The starting design is a 64-residue minibinder that lays its second and third helices against a Pvc16 N-terminal domain-containing protein from Cardinium. Every structure and binding outcome here comes from computation, not from experiment.

Target: MLHHCTAVLLAELNRYIQAKLSIKEAAVVGAIVSNAAGEHKEAKPIRMRLVDIVPVELRSSPHEYVPQGDSFIVRKQPSAFSLYFLFSIAYKEVDLLKNLELLAYVAAFFQHKPYFDGCNTPILQQMGIENFSVELVRLTSTERSMLWSGLQLPYAPSLLYKVGLVFIEDTTMGTQIVSSFEILKR

Starting binder: RAFLDERDLEALLNSGFSEEEFFRLLPKAIVRVVSGGASDEEIREVVRTLARLFERFEERQERQ

On binder helix 2, F23, L26, P27, I30, V31 and V34 cover a largely nonpolar target surface running from Y91 and P157 to A107 and A108. Helix 3 sets I43, V47, A51 and F54 along the target's Y105, L100, L97 and L96. Around them, binder E19, D40 and R44 form salt bridges with target K92, K20 and E101, respectively.

## Mutant 1: E20→R, F23→H, R24→Y, V47→W

Binder E20 hydrogen-bonds to target S145, F23 nestles against target Y91, Y155 and P157, R24 grazes target R144, and V47 meets target L97, L100 and E101. These changes are predicted to make the binder much looser than the starting design. No reliable pose emerges. A more polar residue at 23 or crowding at 47 could be responsible, but the effects cannot be separated.

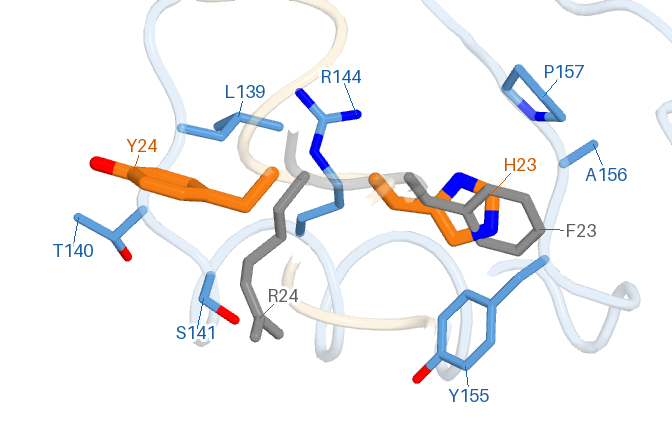
F23→H and R24→Y near target R144, Y155 and P157, with old side chains gray, new ones orange and target residues blue. In every panel, a dashed line is a polar contact in that particular model; the text goes by what most predictions agree on, which may be fewer bonds.

## Mutant 2: I43→L

Binder I43, on helix 3, rests against target Y105. As a variant of the starting design, I43→L is predicted to be about equally effective, and it is not kept. Leucine retains Y105 and reaches target A104, suggesting that either aliphatic shape fits.

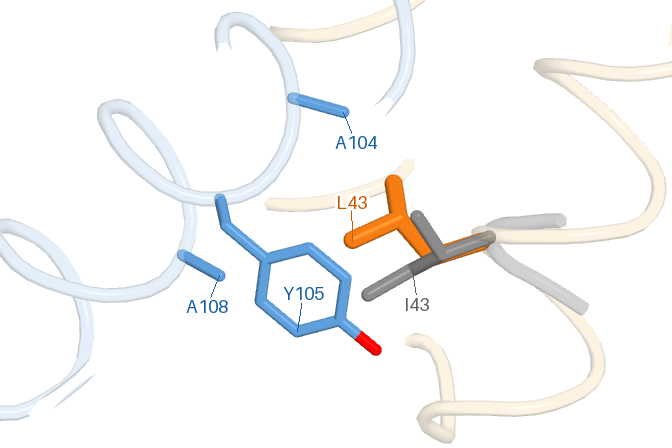
I43→L beside target A104, Y105 and A108.

## Mutant 3: R44→W

Binder R44 pairs with target E101. When it comes to R44→W, predicted binding gets much worse. The binder's placement becomes uncertain, plausibly because tryptophan removes a salt bridge and brings a bulky ring to a charged patch.

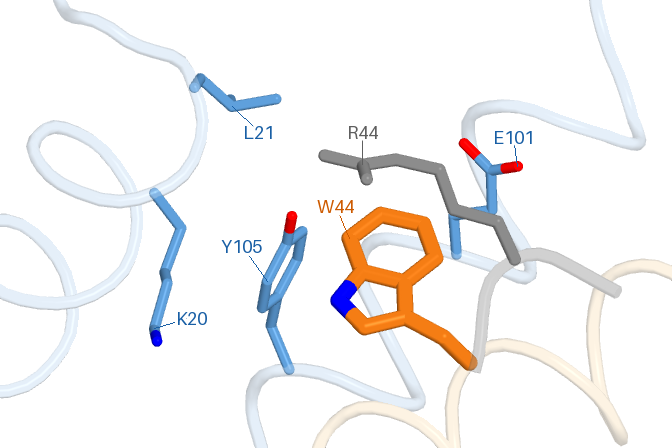
R44→W near target K20, E101 and Y105.

## Mutant 4: F23→W, V31→I, S35→L, L50→D

Binder F23 sits against target Y91 and Y155, and V31 against target L136, while S35 and L50 brush target Q111 and L100, respectively. Together the changes are expected to loosen binding relative to the best design so far. The new contacts are unresolved, though an oversized ring at 23 or a charge near L100 may contribute.

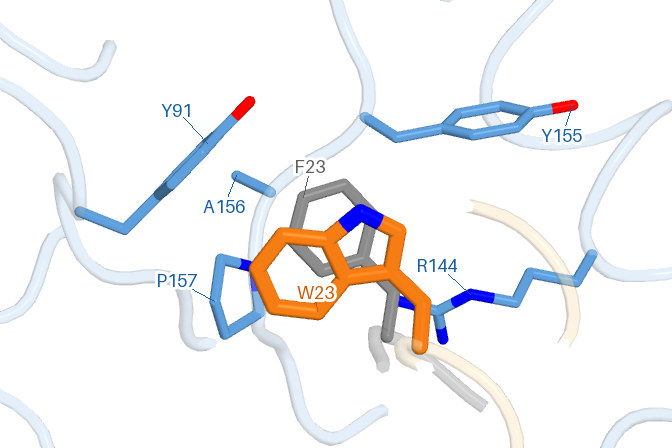
F23→W, overlaid on the earlier pose, near target Y91, Y155 and P157.

## Mutant 5: F54→M

Binder F54, on helix 3, touches target Y91 and L96. The F54→M variant is modelled as about as good a binder as its parent, which stays. Methionine keeps L96 but loses Y91, so an aromatic ring seems dispensable here.

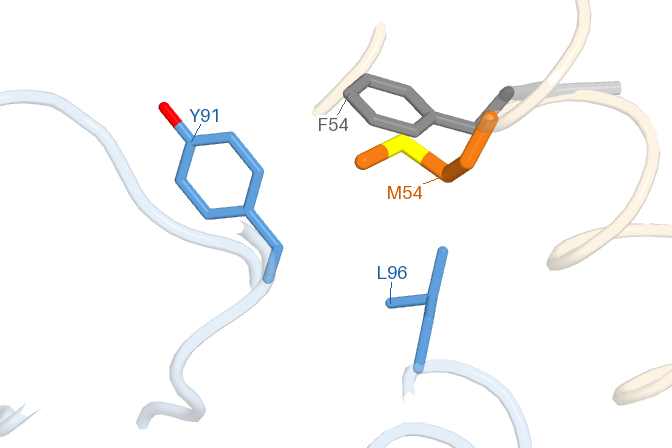
F54→M beside target Y91 and L96.

## Mutant 6: I30→K, D40→S, R44→Q, R48→E

Binder I30 covers target L103 and A104, D40 and R44 supply salt bridges, and R48 leans on target L97. With these changes, computed binding gets much worse. There is no dependable pose, but burying a lysine while removing charge pairs is a plausible cause.

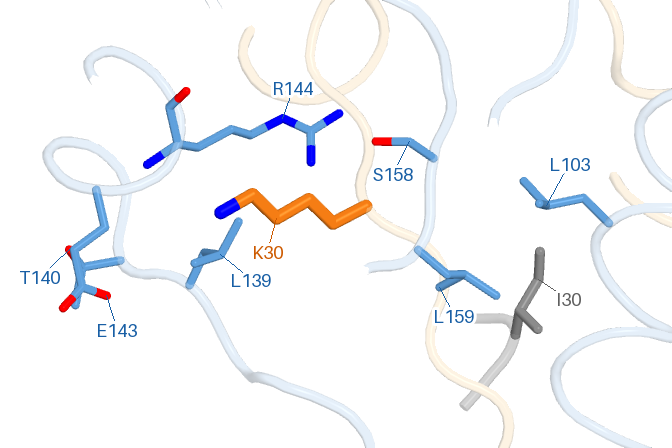
I30→K, overlaid on the earlier pose, with target L103, R144 and L159.

## Mutant 7: I30→W

Binder I30 faces L103 and A104 on a target helix. I30→W alone is predicted to make the binder far looser than the best design so far. The complex cannot be placed reliably. Tryptophan is also hydrophobic, so the trouble is probably its size.

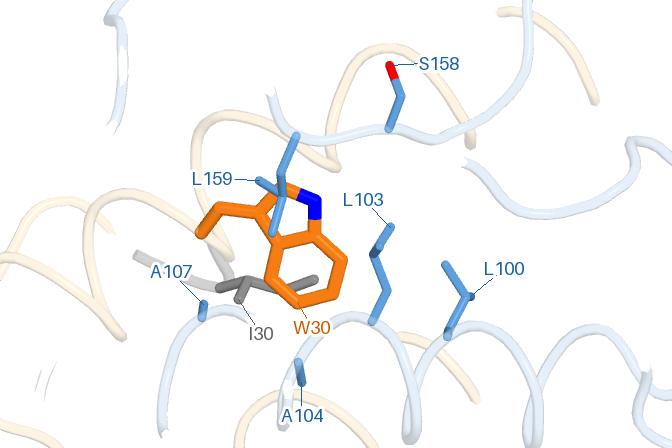
I30→W among target L100, L103, A104 and A107.

## Mutant 8: L50→A

Binder L50 only skims target L100. The L50→A variant is predicted to be a weaker binder. It has no settled pose, and so slight a contact hardly explains the loss. Leucine may instead support the binder's own helix packing.

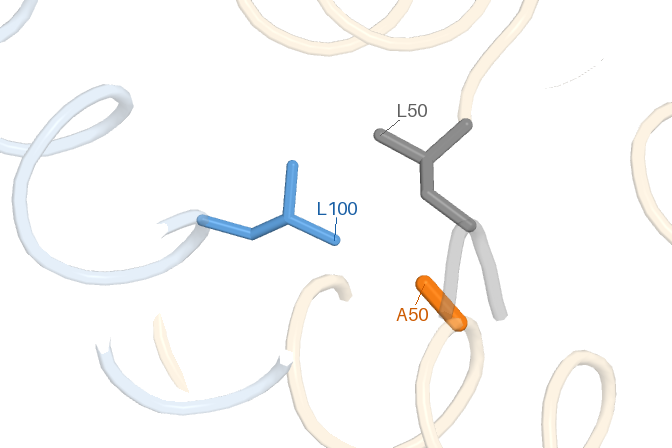
L50→A near target L100.

## Mutant 9: F54→I

Binder F54 lies over target Y91 and L96. For F54→I, expected binding gets worse. The new contacts are uncertain. Since flexible methionine is tolerated, isoleucine may lack the reach, or branch too close to the backbone.

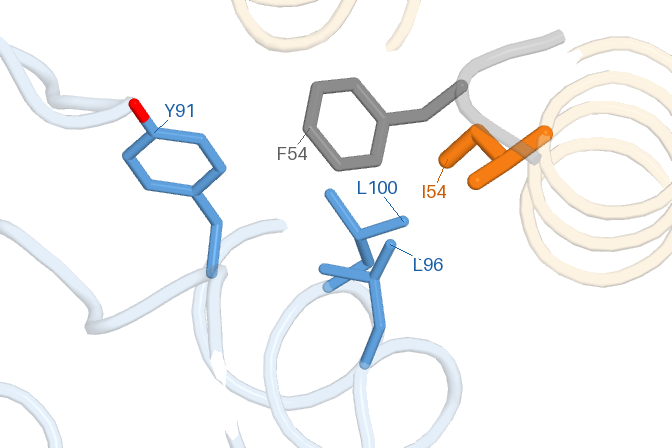
F54→I with target Y91, L96 and L100.

## Mutant 10: V47→D

Binder V47 tucks among target L97, L100 and E101. V47→D is expected to give a much looser binder than the best design so far. No trustworthy pose results. Aspartate would presumably shed water beside the leucines and be repelled by E101.

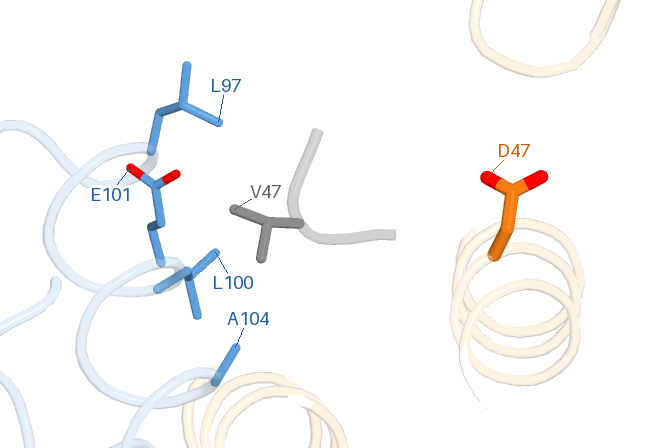
V47→D, overlaid on the earlier pose, near target L97, L100 and E101.

## Mutant 11: V34→I

Binder V34, late in helix 2, meets target A107, A108 and Q111. As a variant of the best design so far, V34→I is predicted to bind about equally well, and it is set aside. Isoleucine touches the same residues, so its extra carbon apparently adds little.

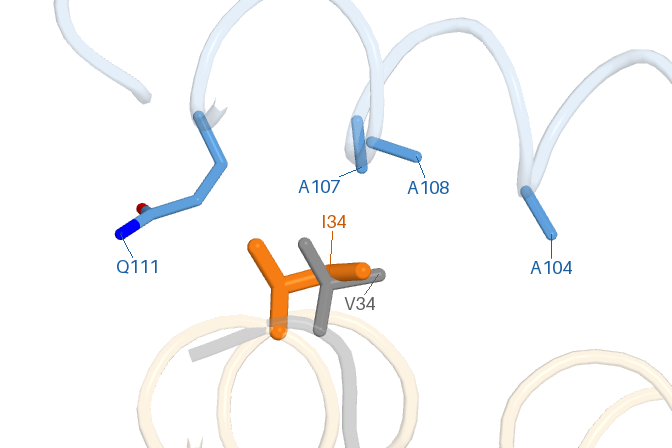
V34→I against target A107, A108 and Q111.

## Mutant 12: F22→N, S35→N, I43→S, R48→Q

Binder F22 and S35 lightly touch target P157 and Q111, while I43 and R48 rest on target Y105 and L97. With this set, modelled binding gets much worse. The pose is unclear. Replacing hydrophobic F22 and I43 with small polar residues may undermine both fold and interface.

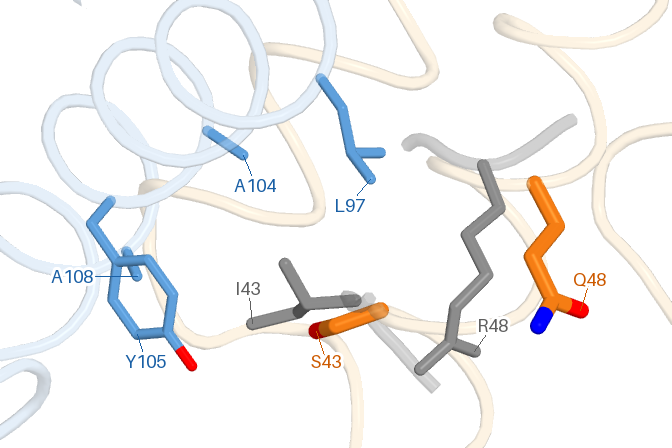
I43→S and R48→Q, overlaid on the earlier pose, near target L97 and Y105.

## Mutant 13: P27→V

Binder P27 sits within helix 2, against target L159. P27→V is predicted to make the binder much tighter, and this becomes the best design so far. Valine touches target P157 as well as L159, and binder D40 settles against target K20 and Y105, although F23 loses target A156 and L26 loses target P157. Proline cannot donate a helical backbone hydrogen bond, so valine may steady the helix while filling the nonpolar site.

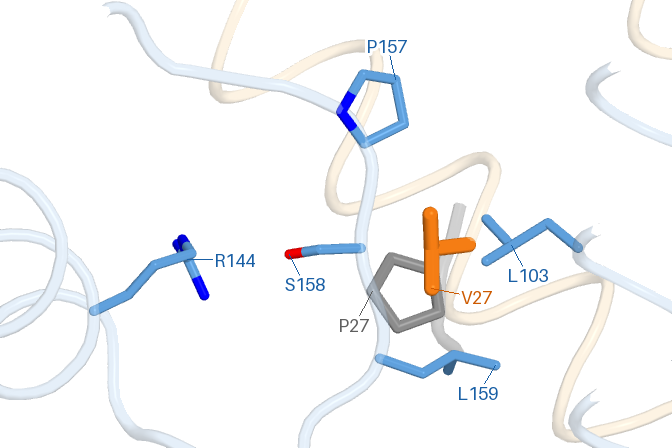
P27→V near target L103, P157 and L159.

## Mutant 14: F23→L

With V27 in place, binder F23 contacts target Y91, Y155 and P157. The F23→L variant is predicted to be a stronger binder, and it is carried forward. Leucine keeps these partners, while binder R24 gains target Y155 and V27 loses target L159. A smaller hydrophobic side chain may fit more comfortably among the rings.

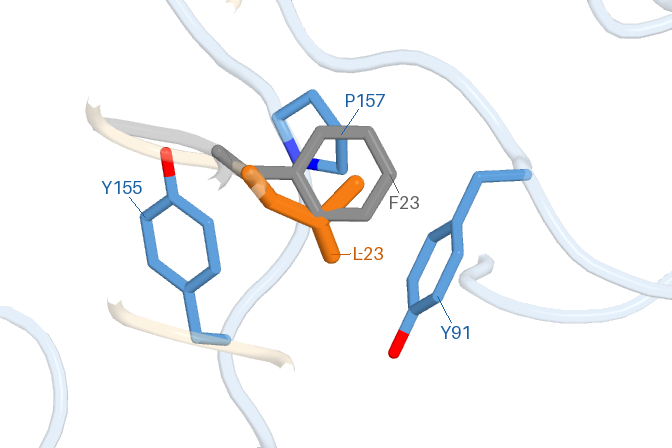
F23→L among target Y91, Y155 and P157.

## Mutant 15: S35→A

Binder S35 lies at the fringe, just reaching target Q111 and R138. When it comes to S35→A, computed binding stays about where it was, and serine is retained. Alanine still grazes Q111, suggesting that the hydroxyl contributes little.

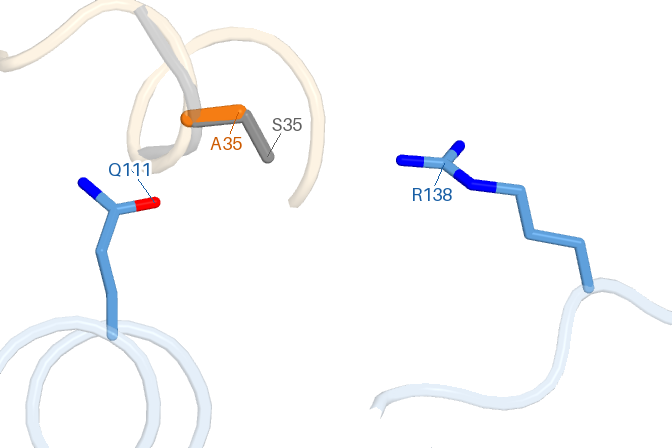
S35→A near target Q111 and R138.

## Mutant 16: K28→E, G36→Q, D40→P, R52→E

Binder D40 forms a salt bridge with target K20 and a hydrogen bond with target Y105, whereas binder K28, G36 and R52 make no lasting target contact. The combination is predicted to bind more tightly than the best design so far, and all four changes are kept.

P40 merely brushes Y105, and the other new residues stay off the target. Binder V27 regains target L159, V34 gains target A104, and R44 approaches the like-charged target K98. These contacts do not clearly explain the gain. Altered helix stability or overall charge may help, but no single change can take the credit.

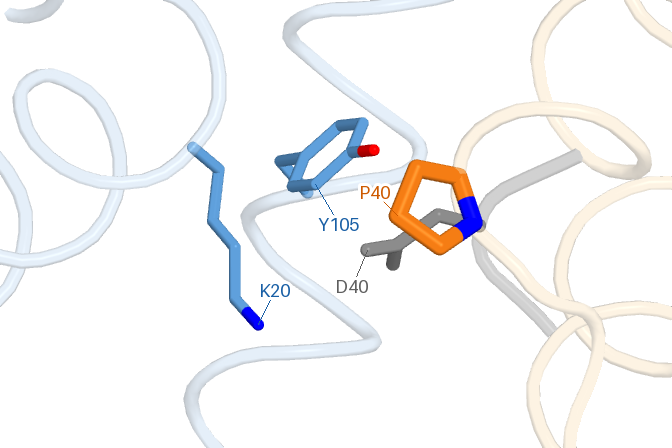
D40→P near target K20 and Y105.

## Mutant 17: E20→D, S35→D, P40→V, R44→G

Binder E20 rests on target Y155, S35 and P40 skim target Q111 and Y105, and R44 engages target L97 and E101. This variant is predicted to be a much weaker binder than the best design so far. D20 keeps Y155, D35 gains a salt bridge to target R138, and V40 presses on Y105. However, G44 loses the E101 salt bridge, and binder E19 and V34 lose hydrogen bonds. The missing arginine and glycine's flexibility within a helix are plausible causes, though neither is isolated.

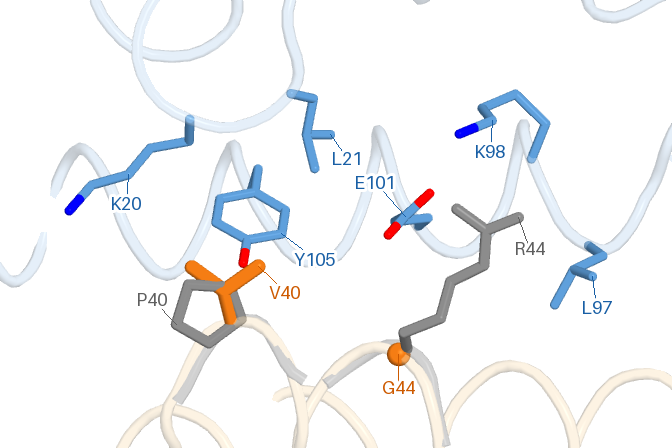
R44→G and P40→V near target L97, E101 and Y105.

## What the target wants

The best design overall is mutant 16, which carries F23→L, P27→V, K28→E, G36→Q, D40→P and R52→E. It has a confidently modelled interface and is predicted to bind far better than the starting design.

Final binder: RAFLDERDLEALLNSGFSEEEFLRLLVEAIVRVVSQGASPEEIREVVRTLAELFERFEERQERQ

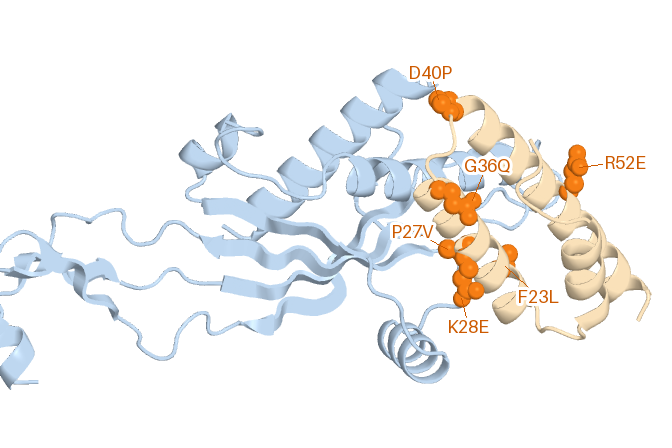
The final complex, with the target pale blue, the binder pale orange and side chains that differ from the start as orange spheres.

The predictions favor two helices presenting moderately sized hydrophobic side chains. On binder helix 2, that means leucine at 23 against target Y91, Y155 and P157, valine rather than proline at 27 against target L103, P157 and L159, isoleucine at 30, and valine or isoleucine at 34. On helix 3, they favor isoleucine or leucine at 43, valine at 47, leucine at 50, and phenylalanine or methionine at 54, with arginine at 44 to pair with target E101. The salt bridge from binder position 40 appears expendable, at least alongside the accompanying changes.

The predictions argue against tryptophan at binder positions 30 or 44, a negative charge at 47, alanine at 50 and isoleucine at 54. More tentatively, they disfavor polar replacements across the hydrophobic face.